# Minibinder design against a bacterial protein-tyrosine-phosphatase

This site on a bacterial protein-tyrosine-phosphatase mixes exposed aromatic and aliphatic groups with arginines, asparagines and open backbone. A binder must cover the nonpolar surface while giving partners to the polar groups it removes from water. All structures here are computed, and every gain or loss is an estimate rather than a measurement.

Target sequence: MTVSPASIRNILFICAGNICRSPMAEWQLKALLWENAITGMQVGSAGLIALPGNSASFNAVRVARENSISLEEHKARPITTELIDNADLVLIMESHQGHELITEHPQASEKILLLRHFARYGSRERGISDPYGRNLEAYRFCFEDIKECVESLYEWLLEANQS

Starting 92-residue binder: QTYLSVYRGYEPIPKYDPETGKVTFTVDYDPDDDDEDQPYVLAEYDEKGKVLSQREITKEEAEALMKQAEAAGGVKNPVIVVPKDPADKLLQ

The predicted pose of the binder on its target:
Amino acid sequence: MTVSPASIRNILFICAGNICRSPMAEWQLKALLWENAITGMQVGSAGLIALPGNSASFNAVRVARENSISLEEHKARPITTELIDNADLVLIMESHQGHELITEHPQASEKILLLRHFARYGSRERGISDPYGRNLEAYRFCFEDIKECVESLYEWLLEANQS
Amino acid sequence: QTYLSVYRGYEPIPKYDPETGKVTFTVDYDPDDDDEDQPYVLAEYDEKGKVLSQREITKEEAEALMKQAEAAGGVKNPVIVVPKDPADKLLQ
Repeated sequence: MTVSPASIRNILFICAGNICRSPMAEWQLKALLWENAITGMQVGSAGLIALPGNSASFNAVRVARENSISLEEHKARPITTELIDNADLVLIMESHQGHELITEHPQASEKILLLRHFARYGSRERGISDPYGRNLEAYRFCFEDIKECVESLYEWLLEANQS
Repeated sequence: QTYLSVYRGYEPIPKYDPETGKVTFTVDYDPDDDDEDQPYVLAEYDEKGKVLSQREITKEEAEALMKQAEAAGGVKNPVIVVPKDPADKLLQ
């Protein structure tokens, strides 16, 4: 990886619709930062095919609530050049999303990584499957997969902030 | 033209067709799924499939809505999706 954790202040999570995976990741990382009084970090999410203003899926809201995270106020937004350019790290759910982003934004290629790059368990080369249209258990599995990656990402970000 | 769905666990996926101006819905329902922990949900969608509202409903309310939609020519289990304007009276 060519990106240093000391240089990261703006993190953008990307999925397809910005109603399941990327809001889950966004708010899990925000919760970790808040719980540990970490300031100076911007965290957001967007979708490659998002309907602007769309709510998070019902199952995503339900599973997040089970874990004390609220997605009820989340509003989906499409990815934009400004969002990509302002991000220091762009975290995608599946490899094809990276290929699409690099095609439209070739200058961003070195800051785009799979979220599972930070996984401690299982293959780091597979993506996080889209739970949309699946049952509640699929969303719970997805939430936990994201949680493990986000916790590892958080630890990586702290390497430069020894306190 | 807006839409309603009543579903259990498996969220319908809307797809807007700009050539027809209509939304179609697909669901990847597993008929062997016997998990009683799946929520029954009533959702409303705008003319392009954006979710306008969504709320959990009881099994009894969901079954009543599904039966009303079936009697009016709606789609049978596990997902009922009807245009809102004609379906408003079915859901009263």

The site comprises two target loops, L51–S57 and Y132–N135, and the helical residues F58, N59, R62, L136 and Y139. Each variant is built on the best design so far and compared with it.

## 1. D28→M

Predicted affinity is higher with D28→M. The binder's loop aspartate forms a salt bridge with target R134, whereas methionine lies against target G133. Glycine leaves its backbone exposed, and covering it with a flexible nonpolar chain may be worth more than a solvent-exposed ion pair. Binder K50 also gains contact with target G53. M28 is carried forward.

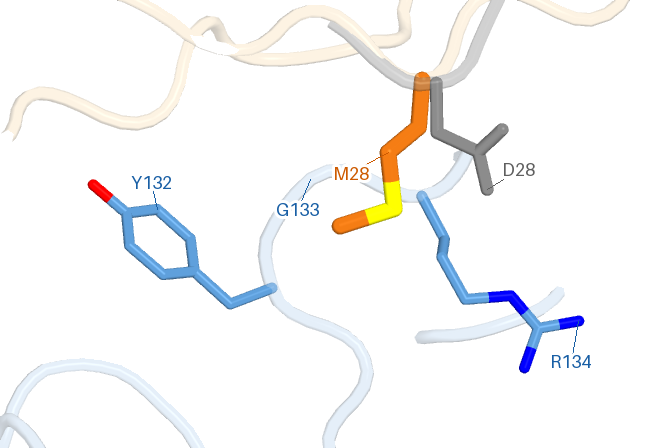
D28→M near target Y132, G133 and R134, with the old side chain gray, the new one orange and target residues blue. Dashes in these pictures mark polar contacts in a single prediction; the text counts only contacts that most of the models share.

## 2. Q38→V/K50→S/V51→N

Q38→V/K50→S/V51→N is predicted to be strongly deleterious. In the binder's loops, V38 loses glutamine's hydrogen bond to the target L136 backbone, and S50 only grazes the target loop where lysine rests on G53 and N54. N51 keeps the backbone hydrogen bond to target N54. Binder D37 also loses a salt bridge to target R140. The shorter side chains may leave the interface underfilled, but no single swap can be blamed, and none is kept.

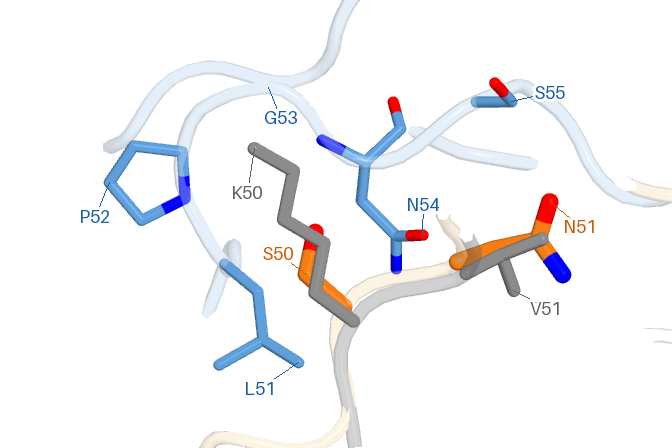
K50→S/V51→N beside target L51 through S55.

## 3. E11→M

E11→M gives much lower predicted affinity, with no reliable binding mode. The binder's loop glutamate hydrogen-bonds to target S57, Y139 and the F58 backbone, and lies against Y132. Methionine has similar reach but no carboxylate, so it probably leaves those donors unsatisfied. E11 stays.

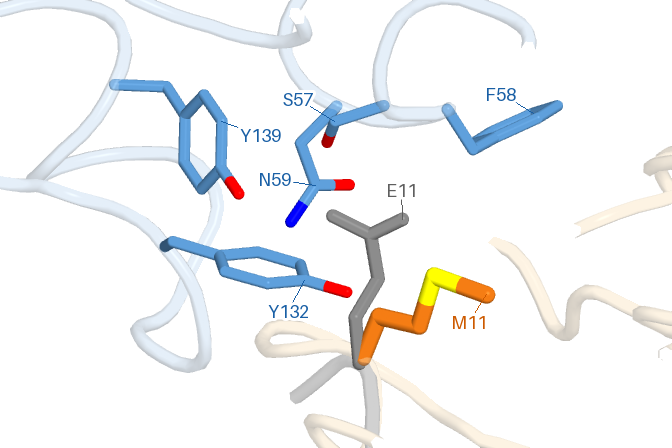
E11→M laid onto the earlier pose, with target S57, F58, N59, Y132 and Y139.

## 4. P39→V/K48→L

The predicted effect of P39→V/K48→L is positive. Binder loop position 39 contacts target F58 as either proline or valine, and position 48 only brushes target L51 before and after. Elsewhere, binder E11 gains contact with F58 and the D37 backbone hydrogen-bonds to target R62, while binder E56 loses both F58 and its salt bridge to R62. Replacing proline may let the loop settle differently, though the swaps are not separated. Both are kept.

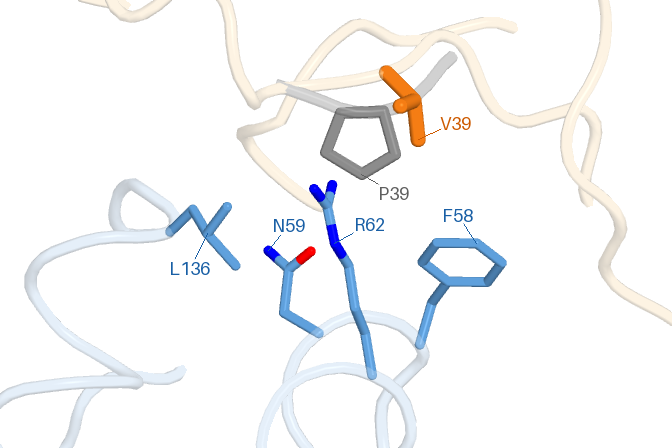
P39→V with target F58, N59, R62 and L136.

## 5. S5→A/D37→W/Q38→M

S5→A/D37→W/Q38→M is predicted to be beneficial. Binder loop position 37 trades its salt bridge with target R140 for an indole against N135 and L136, retaining the backbone hydrogen bond to R62. M38 gives up glutamine's hold on target L136, strand position 5 stays out of contact, and binder V39 shifts from target F58 to R62. Covering the leucine with a broad ring is a plausible source of the gain, but the swaps arrive together. All three are carried forward.

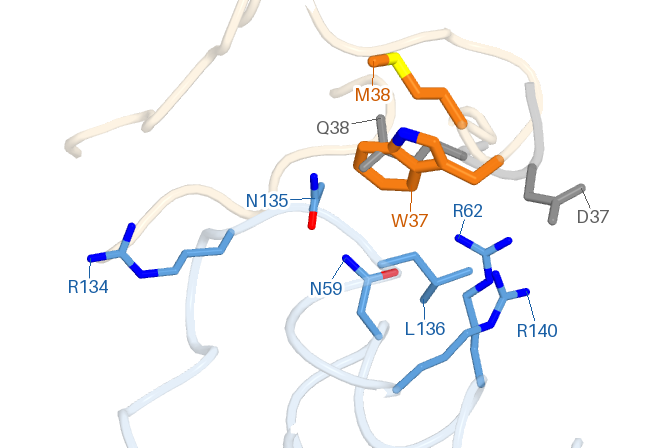
D37→W/Q38→M with target N59, R62, R134, N135, L136 and R140.

## 6. E11→K/V39→F/R55→H

Predicted affinity is far lower for E11→K/V39→F/R55→H, and its placement is uncertain. Lysine puts a positive donor where binder E11 accepts hydrogen bonds, which probably suffices to explain the loss. The effects of enlarging binder V39 beside target R62, or replacing strand residue R55 at the fringe of target F58, cannot be separated. The variant is dropped.

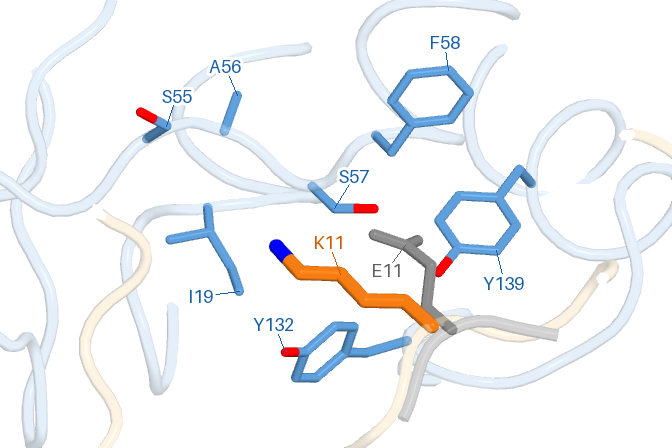
E11→K overlaid on the earlier pose, with target residues including S57, F58, Y132 and Y139.

## 7. D33→R/K50→D

D33→R/K50→D has a strongly negative predicted effect and yields no dependable complex. Binder D33 hydrogen-bonds to target N135, and K50 rests on target N54. Both loop charges are reversed: arginine may be repelled by target R134, and aspartate lacks lysine's long aliphatic stem. Either could matter, and neither is kept.

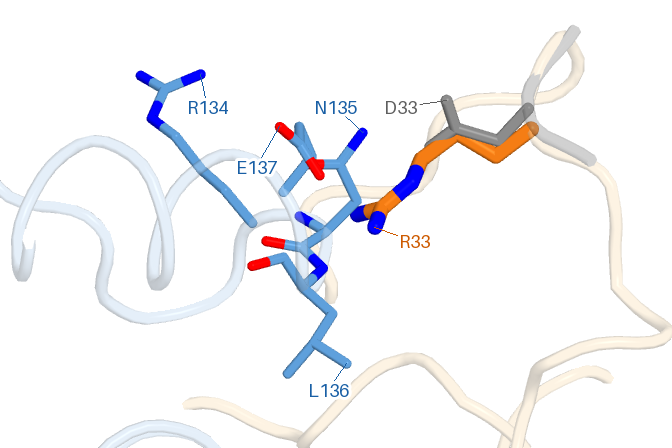
D33→R laid onto the earlier pose, near target R134 through E137.

## 8. G9→L

On its own, G9→L is predicted to be highly deleterious, leaving no trustworthy pose. The binder's glycine makes a backbone hydrogen bond to target N59, two residues from E11. A side chain may crowd this loop or disfavor a conformation that glycine adopts easily. G9 is retained.

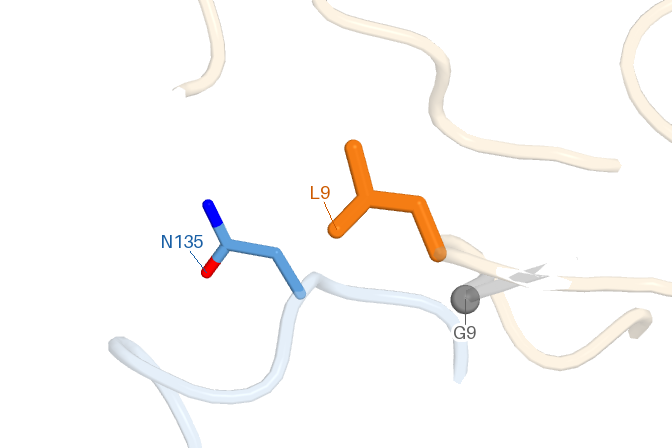
G9→L with target N135.

## 9. V39→K/E56→V

With V39→K/E56→V, predicted affinity is much lower. The binder docks differently, and neither new residue holds a steady contact. Lysine replaces a valine lying against target R62, while the strand swap removes an acid at the edge of target F58. The added positive charge may be unwelcome near that arginine. The variant is set aside.

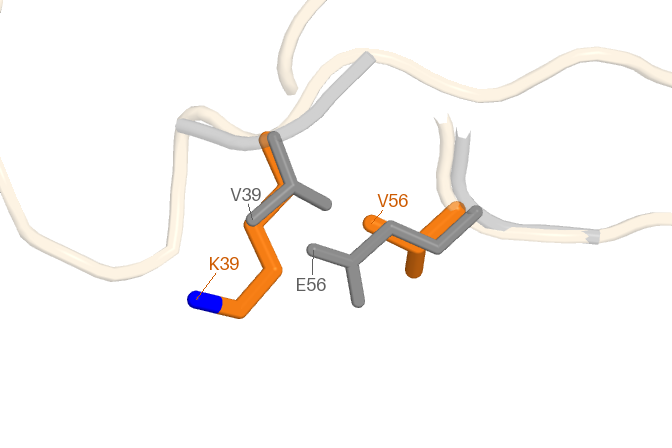
V39→K/E56→V, with the old binder laid onto the new pose and no target residue close enough to draw.

## 10. G9→N/K50→R

The predicted effect of G9→N/K50→R is strongly negative. Binder N9 keeps the backbone bond to target N59, and R50 adds contact with target L51 and a hydrogen bond to the P52 backbone. However, binder E11 loses its bond to the N59 backbone and its contact with target Y132. As with leucine, a side chain at position 9 may disturb the loop, although R50 could contribute. Both swaps are discarded.

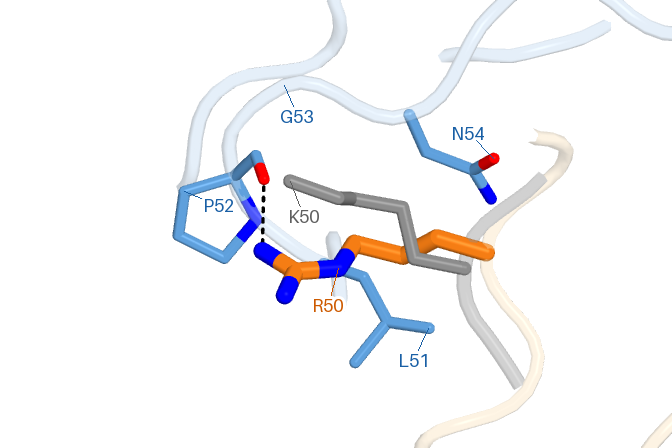
K50→R beside target L51, P52, G53 and N54.

## 11. E11→W/P14→L/V39→S

E11→W/P14→L/V39→S sharply lowers predicted affinity, and no pose is reliable. Tryptophan is bulky and cannot reproduce binder E11's hydrogen bonding, the likeliest cause. The binder also loses a strand proline that skims target Y132 and the valine against target R62. Nothing is carried forward.

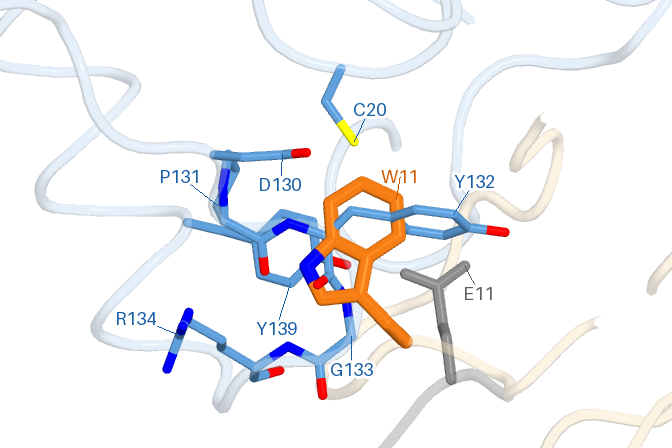
E11→W overlaid on the earlier pose, with target C20, D130 through R134, and Y139.

## 12. E11→I

E11→I is predicted to be severely deleterious, again without a credible docking. Isoleucine offers nothing to the hydroxyls of target S57 and Y139 or the backbone amides of F58 and N59. Together with methionine, it suggests that nonpolar contact cannot replace the binder's carboxylate. E11 remains.

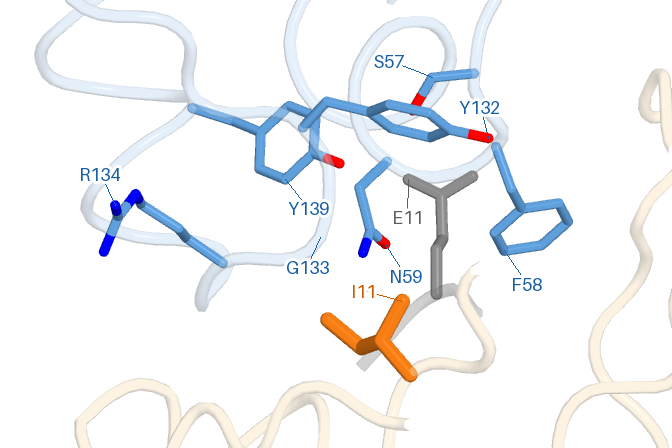
E11→I laid onto the earlier pose, with target residues including S57, F58, N59 and Y139.

## 13. W37→M

Predicted affinity is lower with W37→M. The binder's backbone bond to target R62 survives, but contact with N135 and L136 is lost, and binder V39 moves from R62 back to target F58. This single swap supports a role for the broad ring, which methionine apparently cannot fill. W37 is kept.

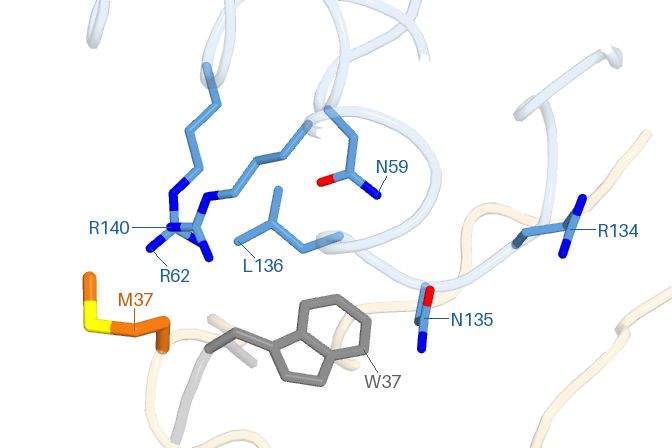
W37→M with target N59, R62, R134, N135, L136 and R140.

## 14. Y7→M/E11→D/D33→Y

Y7→M/E11→D/D33→Y has a large negative predicted effect, with no well-defined complex. Aspartate keeps binder E11's charge but is a methylene shorter, so it may not reach the target's donors. The binder also loses D33, a partner of target N135, and a strand tyrosine bordering target F58, so the cause is ambiguous. The variant is dropped.

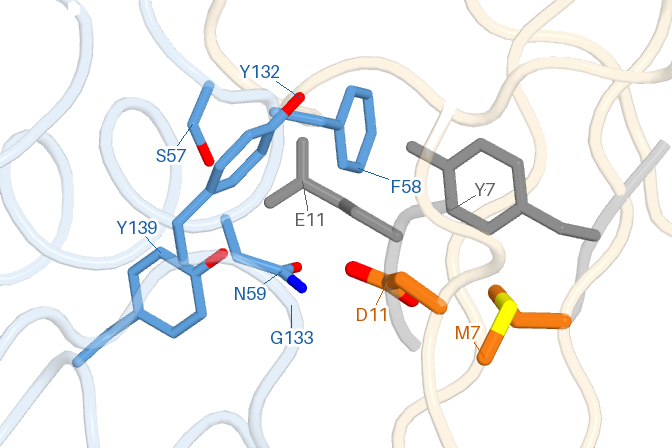
Y7→M/E11→D overlaid on the earlier pose, with target S57, F58, N59, Y132, G133 and Y139.

## 15. M28→D/V39→W/V41→R

Predicted affinity is far lower for M28→D/V39→W/V41→R, which cannot be placed with confidence. Restoring aspartate removes the binder methionine that now covers target G133 and R134, but the starting design docks with D28. Tryptophan crowding target R62, or a charged arginine replacing the strand valine against target F58, therefore seems more disruptive. None is kept.

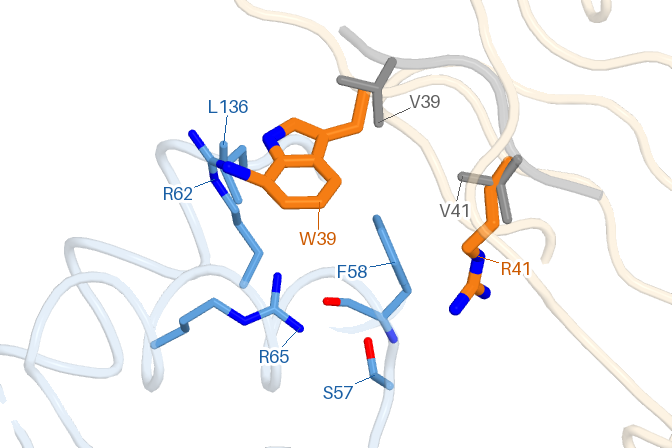
V39→W/V41→R with target S57, F58, R62, R65 and L136.

## 16. E11→D/Q54→L

E11→D/Q54→L is predicted to be strongly deleterious and gives no convincing pose. Binder strand residue Q54 lies against target F58 and hydrogen-bonds to the A56 backbone, a bond leucine's side chain cannot make. The shortened acid at binder position 11 is shared with variant 14, suggesting that reach matters, though it is never tested alone. Both swaps are rejected.

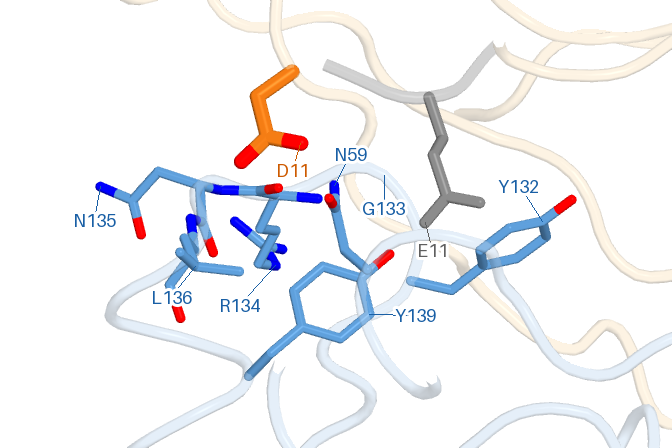
E11→D laid onto the earlier pose, with target N59, Y132 through L136, and Y139.

## The final design and what the target favors

The best design overall is variant 5, carrying S5→A/D28→M/D37→W/Q38→M/P39→V/K48→L. Its predicted affinity is much higher than the starting binder's, and its interface is modelled with confidence.

Final sequence: QTYLAVYRGYEPIPKYDPETGKVTFTVMYDPDDDDEWMVYVLAEYDELGKVLSQREITKEEAEALMKQAEAAGGVKNPVIVVPKDPADKLLQ

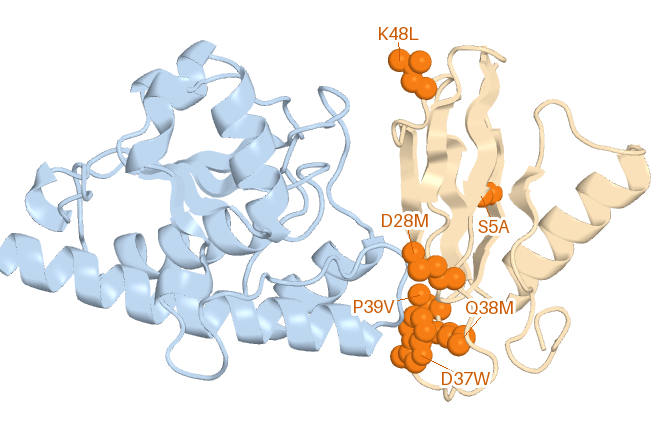
The final complex, with the target pale blue, the binder pale orange and side chains that differ from the start as orange spheres.

The predictions favor a polar anchor flanked by nonpolar cover. The anchor is binder E11, whose carboxylate meets target S57, Y139 and the F58 and N59 backbone, with glycine preferred at binder position 9. Around it, they favor methionine at binder position 28 over target G133 and R134, and tryptophan at 37 over N135 and L136.

With less certainty, because these are changed only in combination, they favor compact nonpolar side chains at binder positions 39 and 41 against target R62 and F58, and retaining binder D33, K50 and Q54. They argue against replacing E11, adding a side chain at 9, shrinking W37, or introducing bulk or positive charge near the target's F58 and R62.